User: How can a nanobody grip a site that mixes exposed backbone, greasy side chains and charges? The target is YwnH, a putative bacterial phosphinothricin acetyltransferase.

Target: MTADTEPVSVEDRRQWFLNHSEKRPLYVKTDEDGNIYGWLSFETFYGRPAYNGTVEMSIYLNQDYRGKGLGSLFLQEAIDLAPSLGIRTLLAFIFGHNEASIRLFKKHGFETWGHLPRIAEMDGSRYDLDILGKEL

Starting nanobody: QVQLQESGGGLVQSGGSLRLSCAASRNIRGFSLDGWYRQAPGNQRELVASITSGGRIRYVDSVKGRFTISRDIAENTVYLQMNSLNPEDTAVYYCKGGEREGGLTALYWGKGTQVTVSS

Predicted starting complex, target first:
Amino acid sequence: MTADTEPVSVEDRRQWFLNHSEKRPLYVKTDEDGNIYGWLSFETFYGRPAYNGTVEMSIYLNQDYRGKGLGSLFLQEAIDLAPSLGIRTLLAFIFGHNEASIRLFKKHGFETWGHLPRIAEMDGSRYDLDILGKEL
Amino acid sequence: QVQLQESGGGLVQSGGSLRLSCAASRNIRGFSLDGWYRQAPGNQRELVASITSGGRIRYVDSVKGRFTISRDIAENTVYLQMNSLNPEDTAVYYCKGGEREGGLTALYWGKGTQVTVSS
């Protein structure tokens, strides 16, 4: 297991990797040795046909690769890919206090479209959720 | 769409051998088969063996010396020769492929083939 390049920091994310359908595969970033240092997914939003062109986009970058401009590059690659998959609208769900992520997404043309106060609960604490959107 | 199909699984006694194969439904530019993973009940999927586009091979420690990965690029097929099997090798085995698209790689998984090693 130690030689696997996949992100292993989130147990629920491992099961999520296993559940991905072939309609929208999981996309990854790999280094020269084939080690995975980041992943990108597009999840169906809400599940009704009217929203088929709208997805929740999730991006993960391995902690060792952060702070080197790779997040900005990765986000742009995801944005550039999306139209080829028939996507017209990208949504990102970000904790309201995660200012670094919010700033990064806004630099790439996302805007705050929604704010859901105290909707998330983790480890006994409540967190706000921001919905950032970008029309393609 | 690329589909991956494993074959060669089954029931085998401890000490026995099996040879798994995985074929992609078609050969698309930028696509390669690059590894085998396994998942036992109640456990997470783990790497067994991988082979990069340049041919570099890696194995998880528990299978070194017993398992051999190989690839037939012309037939777009990857193999796993499994020797000296023991009950701890019991799992569903999945092949993995990747299709490069710009700076990204789309991951594809096979449907899995069951390997059961009896004592």

Reply: It must satisfy the polar groups while covering the greasy ones. Every structure and binding effect here is a computed estimate, not a measurement. Numbering the nanobody sequentially, its CDR3 pairs backbones with target Leu26 and Val28 along a strand and reaches a neighbouring helix, while CDR2 meets the loop carrying Asp33 and Asn35.

User: Binder Ser32 in CDR1 and Lys96 in CDR3 make no steady target contact. Claim: S32K+K96R binds better than the start. Agree or disagree?

Reply: Agree, it is predicted to bind better and becomes the baseline. Arg96 grazes target Ile36, while Lys32 finds no steady partner. So little contact hardly explains the gain.

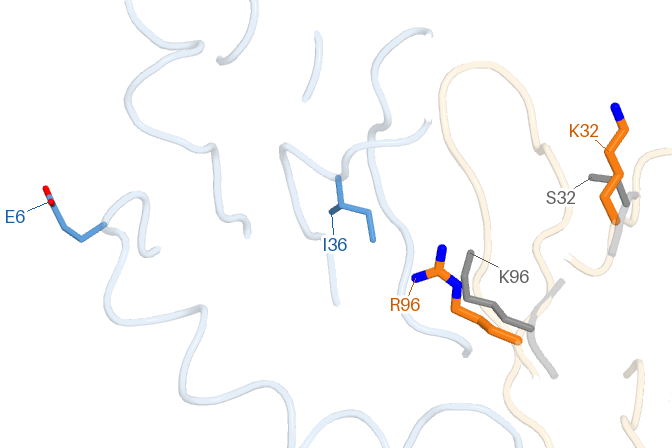
S32K+K96R with target Glu6 and Ile36; old side chains are gray, new ones orange and target residues blue. In every panel, a dashed line is a polar contact in that particular model; some don't hold up in repeat predictions, and the text doesn't count them.

User: In CDR3, Arg96 grazes Ile36, and Gly103's backbone hydrogen-bonds to target Lys29. What is the expected effect of R96K+G103P?

Reply: It is expected to diminish binding sharply. No reliable pose emerges, so either edit could be responsible.

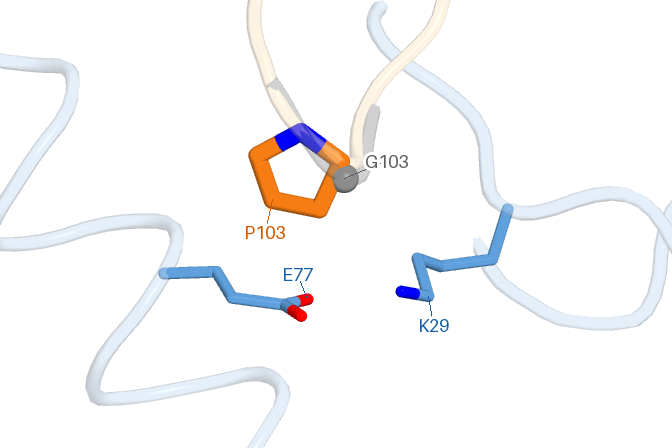
G103P with target Lys29 and Glu77.

User: Binder Thr105, also in CDR3, pairs backbones with target Val28 and rests against it. With Gly103 bonded to Lys29, is G103P+T105V worth pursuing?

Reply: No, predicted binding is worse. Val105 preserves threonine's contacts, while Pro103 trades the Lys29 bond for contact with target Glu77. That trade may be the cost.

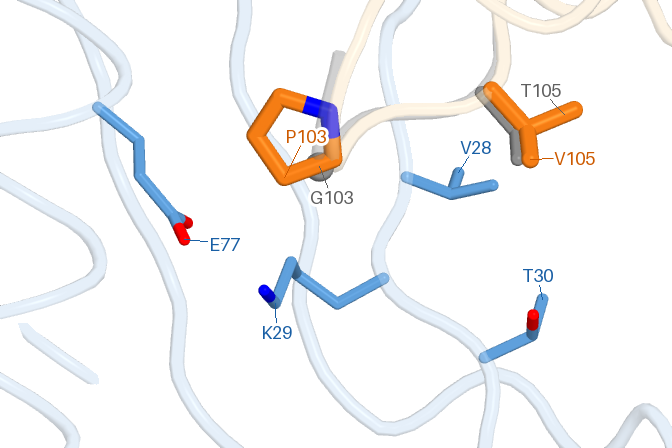
G103P+T105V with target Val28, Lys29, Thr30 and Glu77.

User: CDR3's Leu104 nestles among target Tyr27, Lys29, Phe74, Glu77 and Leu81. Arg96 brushes Ile36, and Thr105 holds Val28. Does R96N+L104F+T105S improve complementarity?

Reply: No, modelled binding worsens greatly, with no dependable pose. Phenylalanine may crowd leucine's niche between strand and helix, but the edits cannot be separated.

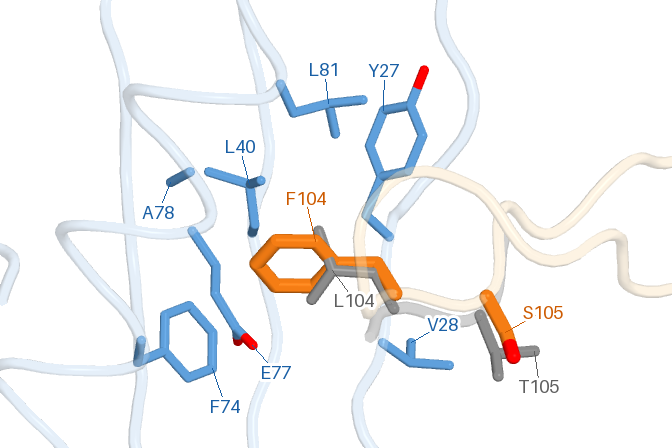
L104F+T105S with target Tyr27, Val28, Phe74, Glu77 and Leu81.

User: CDR3's Tyr108 lies against target Pro25, and Gly103 bonds to Lys29. Is the G103P+Y108F mutant a gain, a loss or neutral?

Reply: A predicted loss. Phe108 keeps Pro25 and Pro103 meets Glu77, but binder Leu104 loses Leu81. Proline may be reshaping the loop.

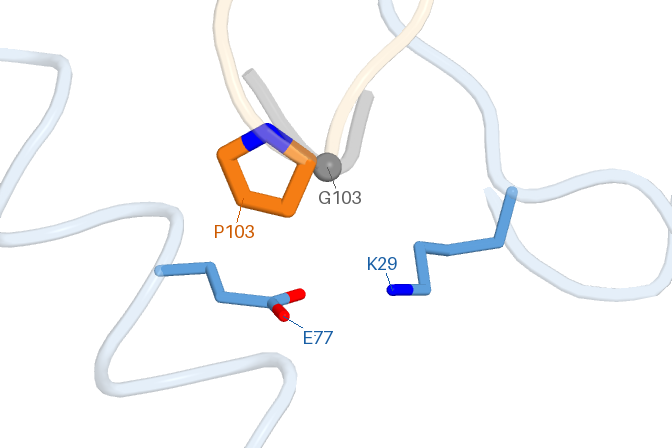
G103P with target Lys29 and Glu77.

User: CDR3's Leu107 pairs backbones with target Leu26 and touches Val28. Leu104 fills its niche, and Thr105 holds Val28. Is L104Y+T105L+L107E worse than the baseline?

Reply: Yes, it is predicted to be far worse, and its placement is uncertain. Extra bulk, or a charge beside greasy Val28, could be the cause.

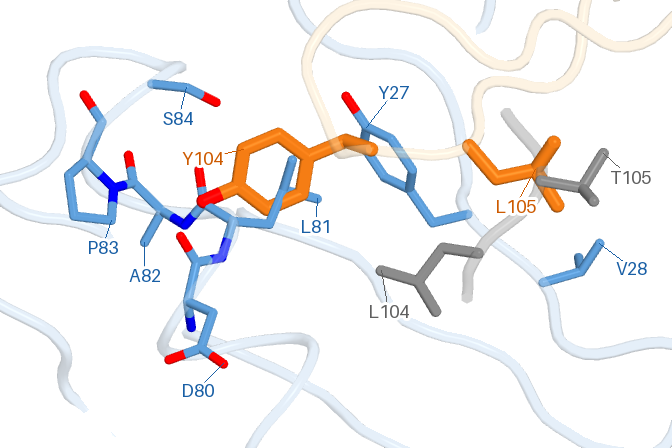
L104Y+T105L laid onto the earlier pose, with target Tyr27, Val28 and Leu81.

User: Gly103 bonds to Lys29, and Tyr108 covers Pro25. Claim: G103D+Y108E beats the baseline. Agree?

Reply: Disagree; predicted binding is worse. In a shifted pose, Asp103 forms a salt bridge with Lys29 and hydrogen-bonds to target Thr30 and Tyr37, but sits near negatively charged Glu77. Glu108 still touches Pro25. Binder Leu104 loses Leu81, and Thr105 stops packing against Val28. Repulsion and lost packing may outweigh the new bonds.

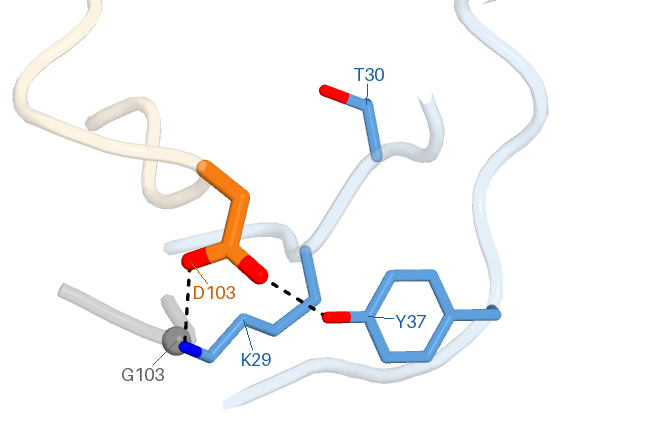
G103D with target Lys29, Thr30 and Tyr37, the old binder laid onto the new pose.

User: CDR2's Thr52 skims target Asp33, while Leu107 holds Leu26 and Val28. What should T52S+L107K do?

Reply: It is expected to weaken binding greatly, and no convincing pose appears. Lysine's charge may suit leucine's greasy surroundings poorly, though Ser52 could contribute.

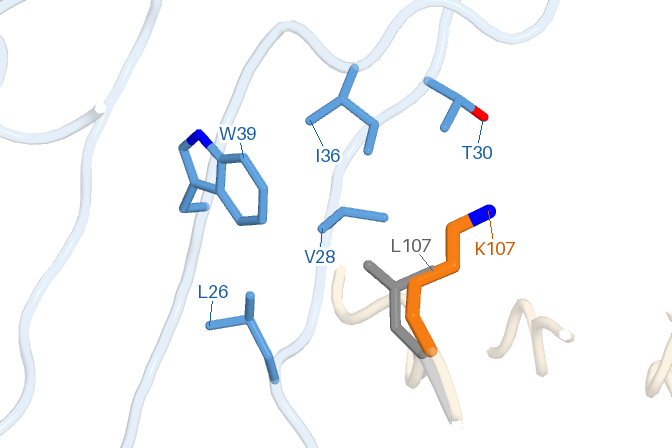
L107K laid onto the earlier pose, with target Leu26, Val28 and Ile36.

User: CDR3's Glu101 lightly touches target Tyr27 and Leu81, and Thr105 holds Val28. Is E101V+T105V worth pursuing?

Reply: Yes, it is predicted to bind better and becomes the baseline. Both valines keep the old contacts, although Leu104 loses Leu81. Shedding a charge and a hydroxyl beside nonpolar surface plausibly helps, but neither edit is isolated.

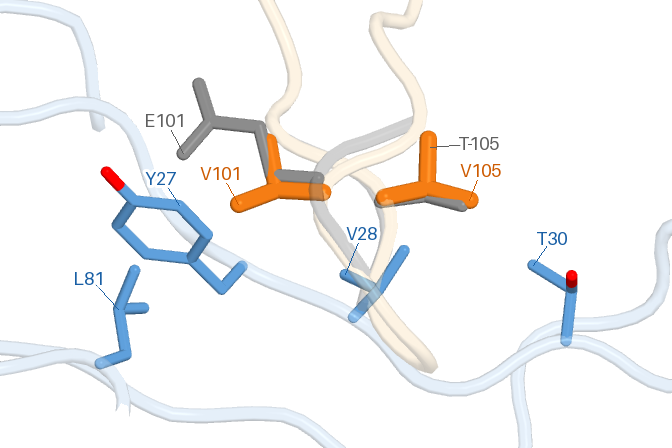
E101V+T105V with target Tyr27, Val28, Thr30 and Leu81.

User: On this baseline, Gly103 still bonds to Lys29 and Tyr108 touches Pro25. Does G103P+Y108F improve the fit?

Reply: No, computed binding is about unchanged. Pro103 meets Glu77, and Phe108 keeps Pro25. The pair's earlier penalty may have vanished because Leu104's contact with Leu81 is already gone.

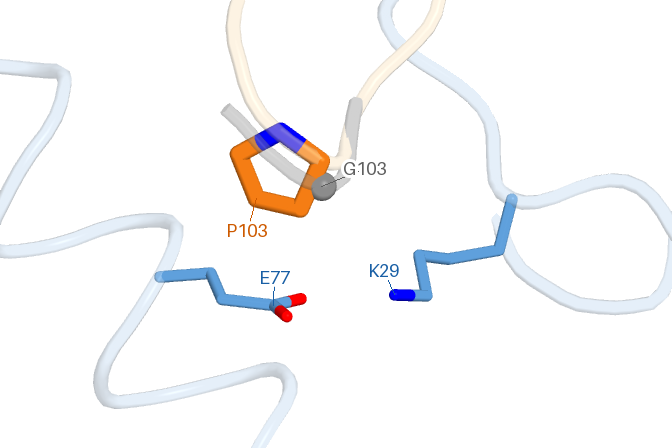
G103P with target Lys29 and Glu77.

User: CDR1's Arg29 has no steady partner, while CDR3's Ala106 sits against target Pro25 and Tyr27. Is R29S+A106P a gain, a loss or neutral?

Reply: A large predicted loss. Pro106 keeps those contacts, Ser29 remains unengaged, and binder Arg100 gains a hydrogen bond to target Thr30. The contacts do not explain it; proline might strain the paired backbone.

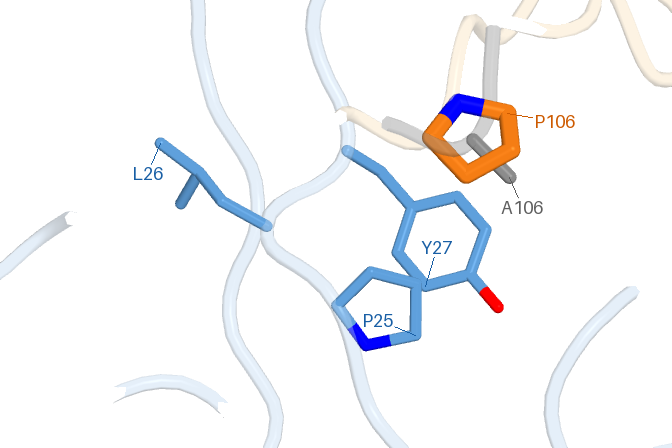
A106P with target Pro25, Leu26 and Tyr27.

User: Val101 grazes Tyr27 and Leu81. Leu107 pairs with Leu26 and now touches target Phe17 as well as Val28. Is V101Q+L107I worse than the baseline?

Reply: Yes, predicted binding is worse. Gln101 grazes the same residues, while Ile107 keeps Leu26 and Val28 but misses Phe17. Isoleucine's different branching or glutamine's polarity could be responsible.

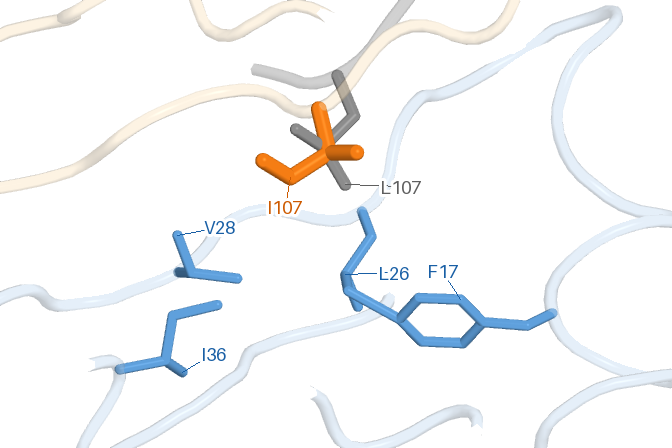
L107I with target Phe17, Leu26, Val28 and Ile36.

User: Gly103 bonds to Lys29, and Ala106 touches Pro25 and Tyr27. Claim: G103K+A106F binds better. Agree?

Reply: Disagree; it is modelled as far worse, without a trustworthy pose. Phenylalanine may overfill alanine's space, or the new lysine may repel target Lys29.

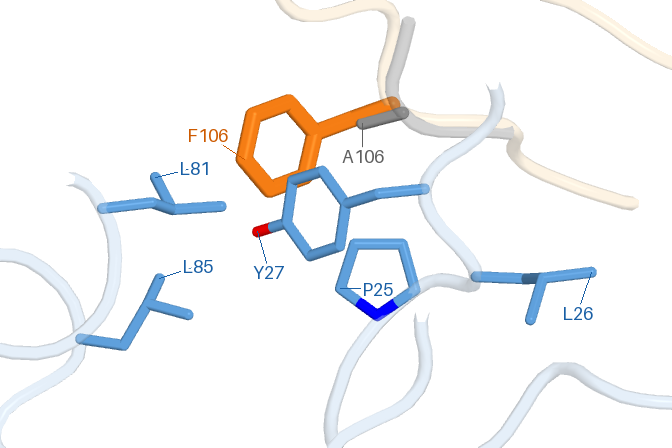
A106F laid onto the earlier pose, with target Pro25, Leu26, Tyr27 and Leu81.

User: CDR1's Asp34 makes no steady contact, Gly103 bonds to Lys29, and Tyr108 touches Pro25. What do you expect from D34F+G103P+Y108F?

Reply: It is expected to enhance binding and becomes the baseline. Pro103 meets Glu77, Phe108 keeps Pro25, and binder Lys32 now hydrogen-bonds to target Thr30's backbone and side chain. Since G103P+Y108F alone is neutral, D34F makes the difference here. Phe34 has no steady target contact, so it may act indirectly, perhaps by freeing Lys32 from a nearby negative charge.

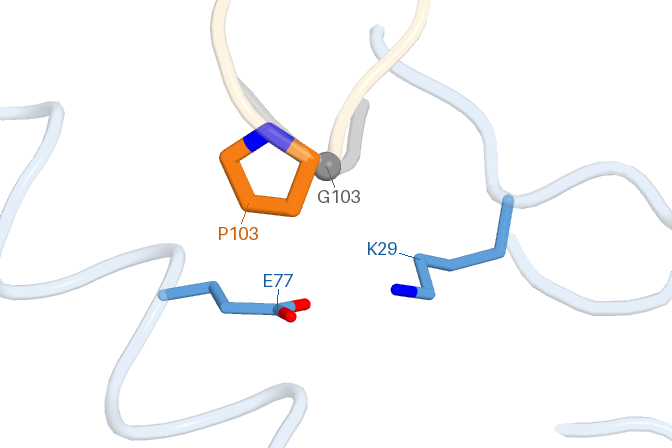
G103P with target Lys29 and Glu77.

User: Arg96 brushes Ile36, and Leu107 holds Leu26 and Val28. Is R96G+L107Y worth pursuing?

Reply: No, predicted binding is much worse. The pose shifts, Gly96 loses touch, and Tyr107 keeps Leu26 but exchanges Val28 for Phe17. Lys32 also loses its bond to Thr30's backbone. The larger ring or the missing arginine may unsettle the loop.

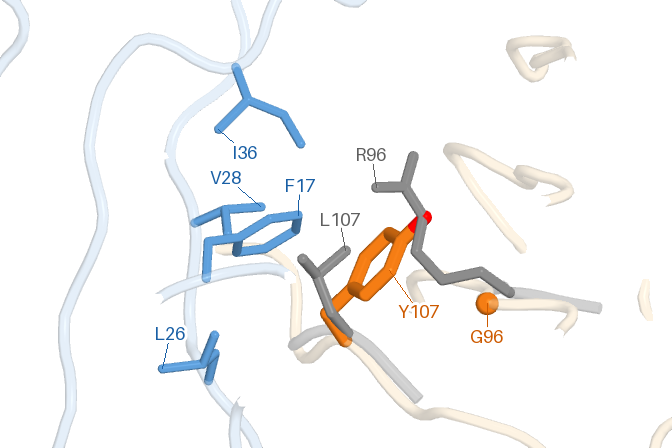
R96G+L107Y with target Phe17, Leu26, Val28 and Ile36.

User: Val105 pairs with and rests against Val28, while Phe108 covers Pro25. Does V105L+F108Y improve complementarity?

Reply: No, computed binding worsens greatly. Tyr108 keeps Pro25. Leu105 keeps Val28 and reaches Thr30, whose backbone bond with Lys32 disappears. The longer side chain may intrude there, though it is not tested alone.

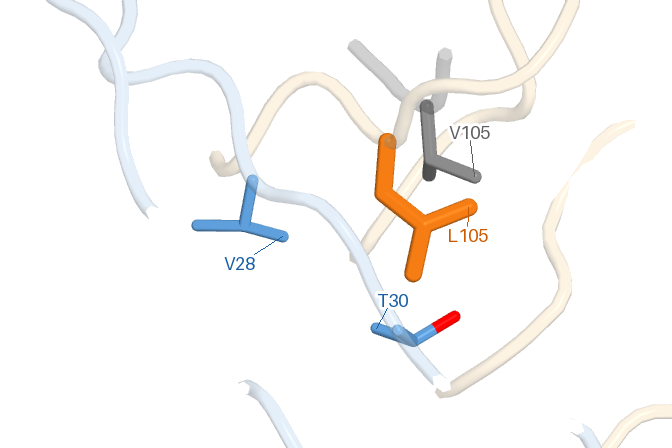
V105L with target Val28 and Thr30.

User: Which design comes out best, and what does this target want?

Reply: The best carries S32K+D34F+K96R+E101V+G103P+T105V+Y108F. It is predicted to bind far better than the start, with a confidently modelled interface.

Final nanobody: QVQLQESGGGLVQSGGSLRLSCAASRNIRGFKLFGWYRQAPGNQRELVASITSGGRIRYVDSVKGRFTISRDIAENTVYLQMNSLNPEDTAVYYCRGGERVGPLVALFWGKGTQVTVSS

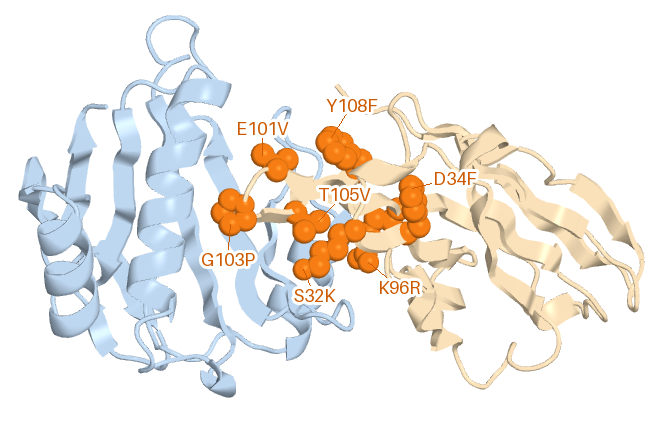
The final complex, with the target pale blue, the binder pale orange and changed side chains as orange spheres.

The predictions favor a CDR3 that pairs backbones with target Val28 and Leu26 through binder positions 105 and 107, using modest nonpolar side chains. Leu104 sits against target Tyr27, Lys29 and Phe74, compact Val105 and Leu107 cover Val28, and small Ala106 fits by Pro25 and Tyr27. An aromatic residue at 108 covers Pro25, while framework Trp109 meets target Leu18.

Around this core, binder Lys32 bonds to Thr30, Arg56 forms a salt bridge with Asp33, and Arg58 bonds to Asn35. The predictions also favor Phe34, and favor keeping Arg96 and Val101, although these make little or no contact. Proline at 103 is tolerated only in some backgrounds.

They disfavor larger side chains at 104 through 107, proline at 106, and charges at 103, 107 or 108. Those warnings come from combined edits, so each is an inference.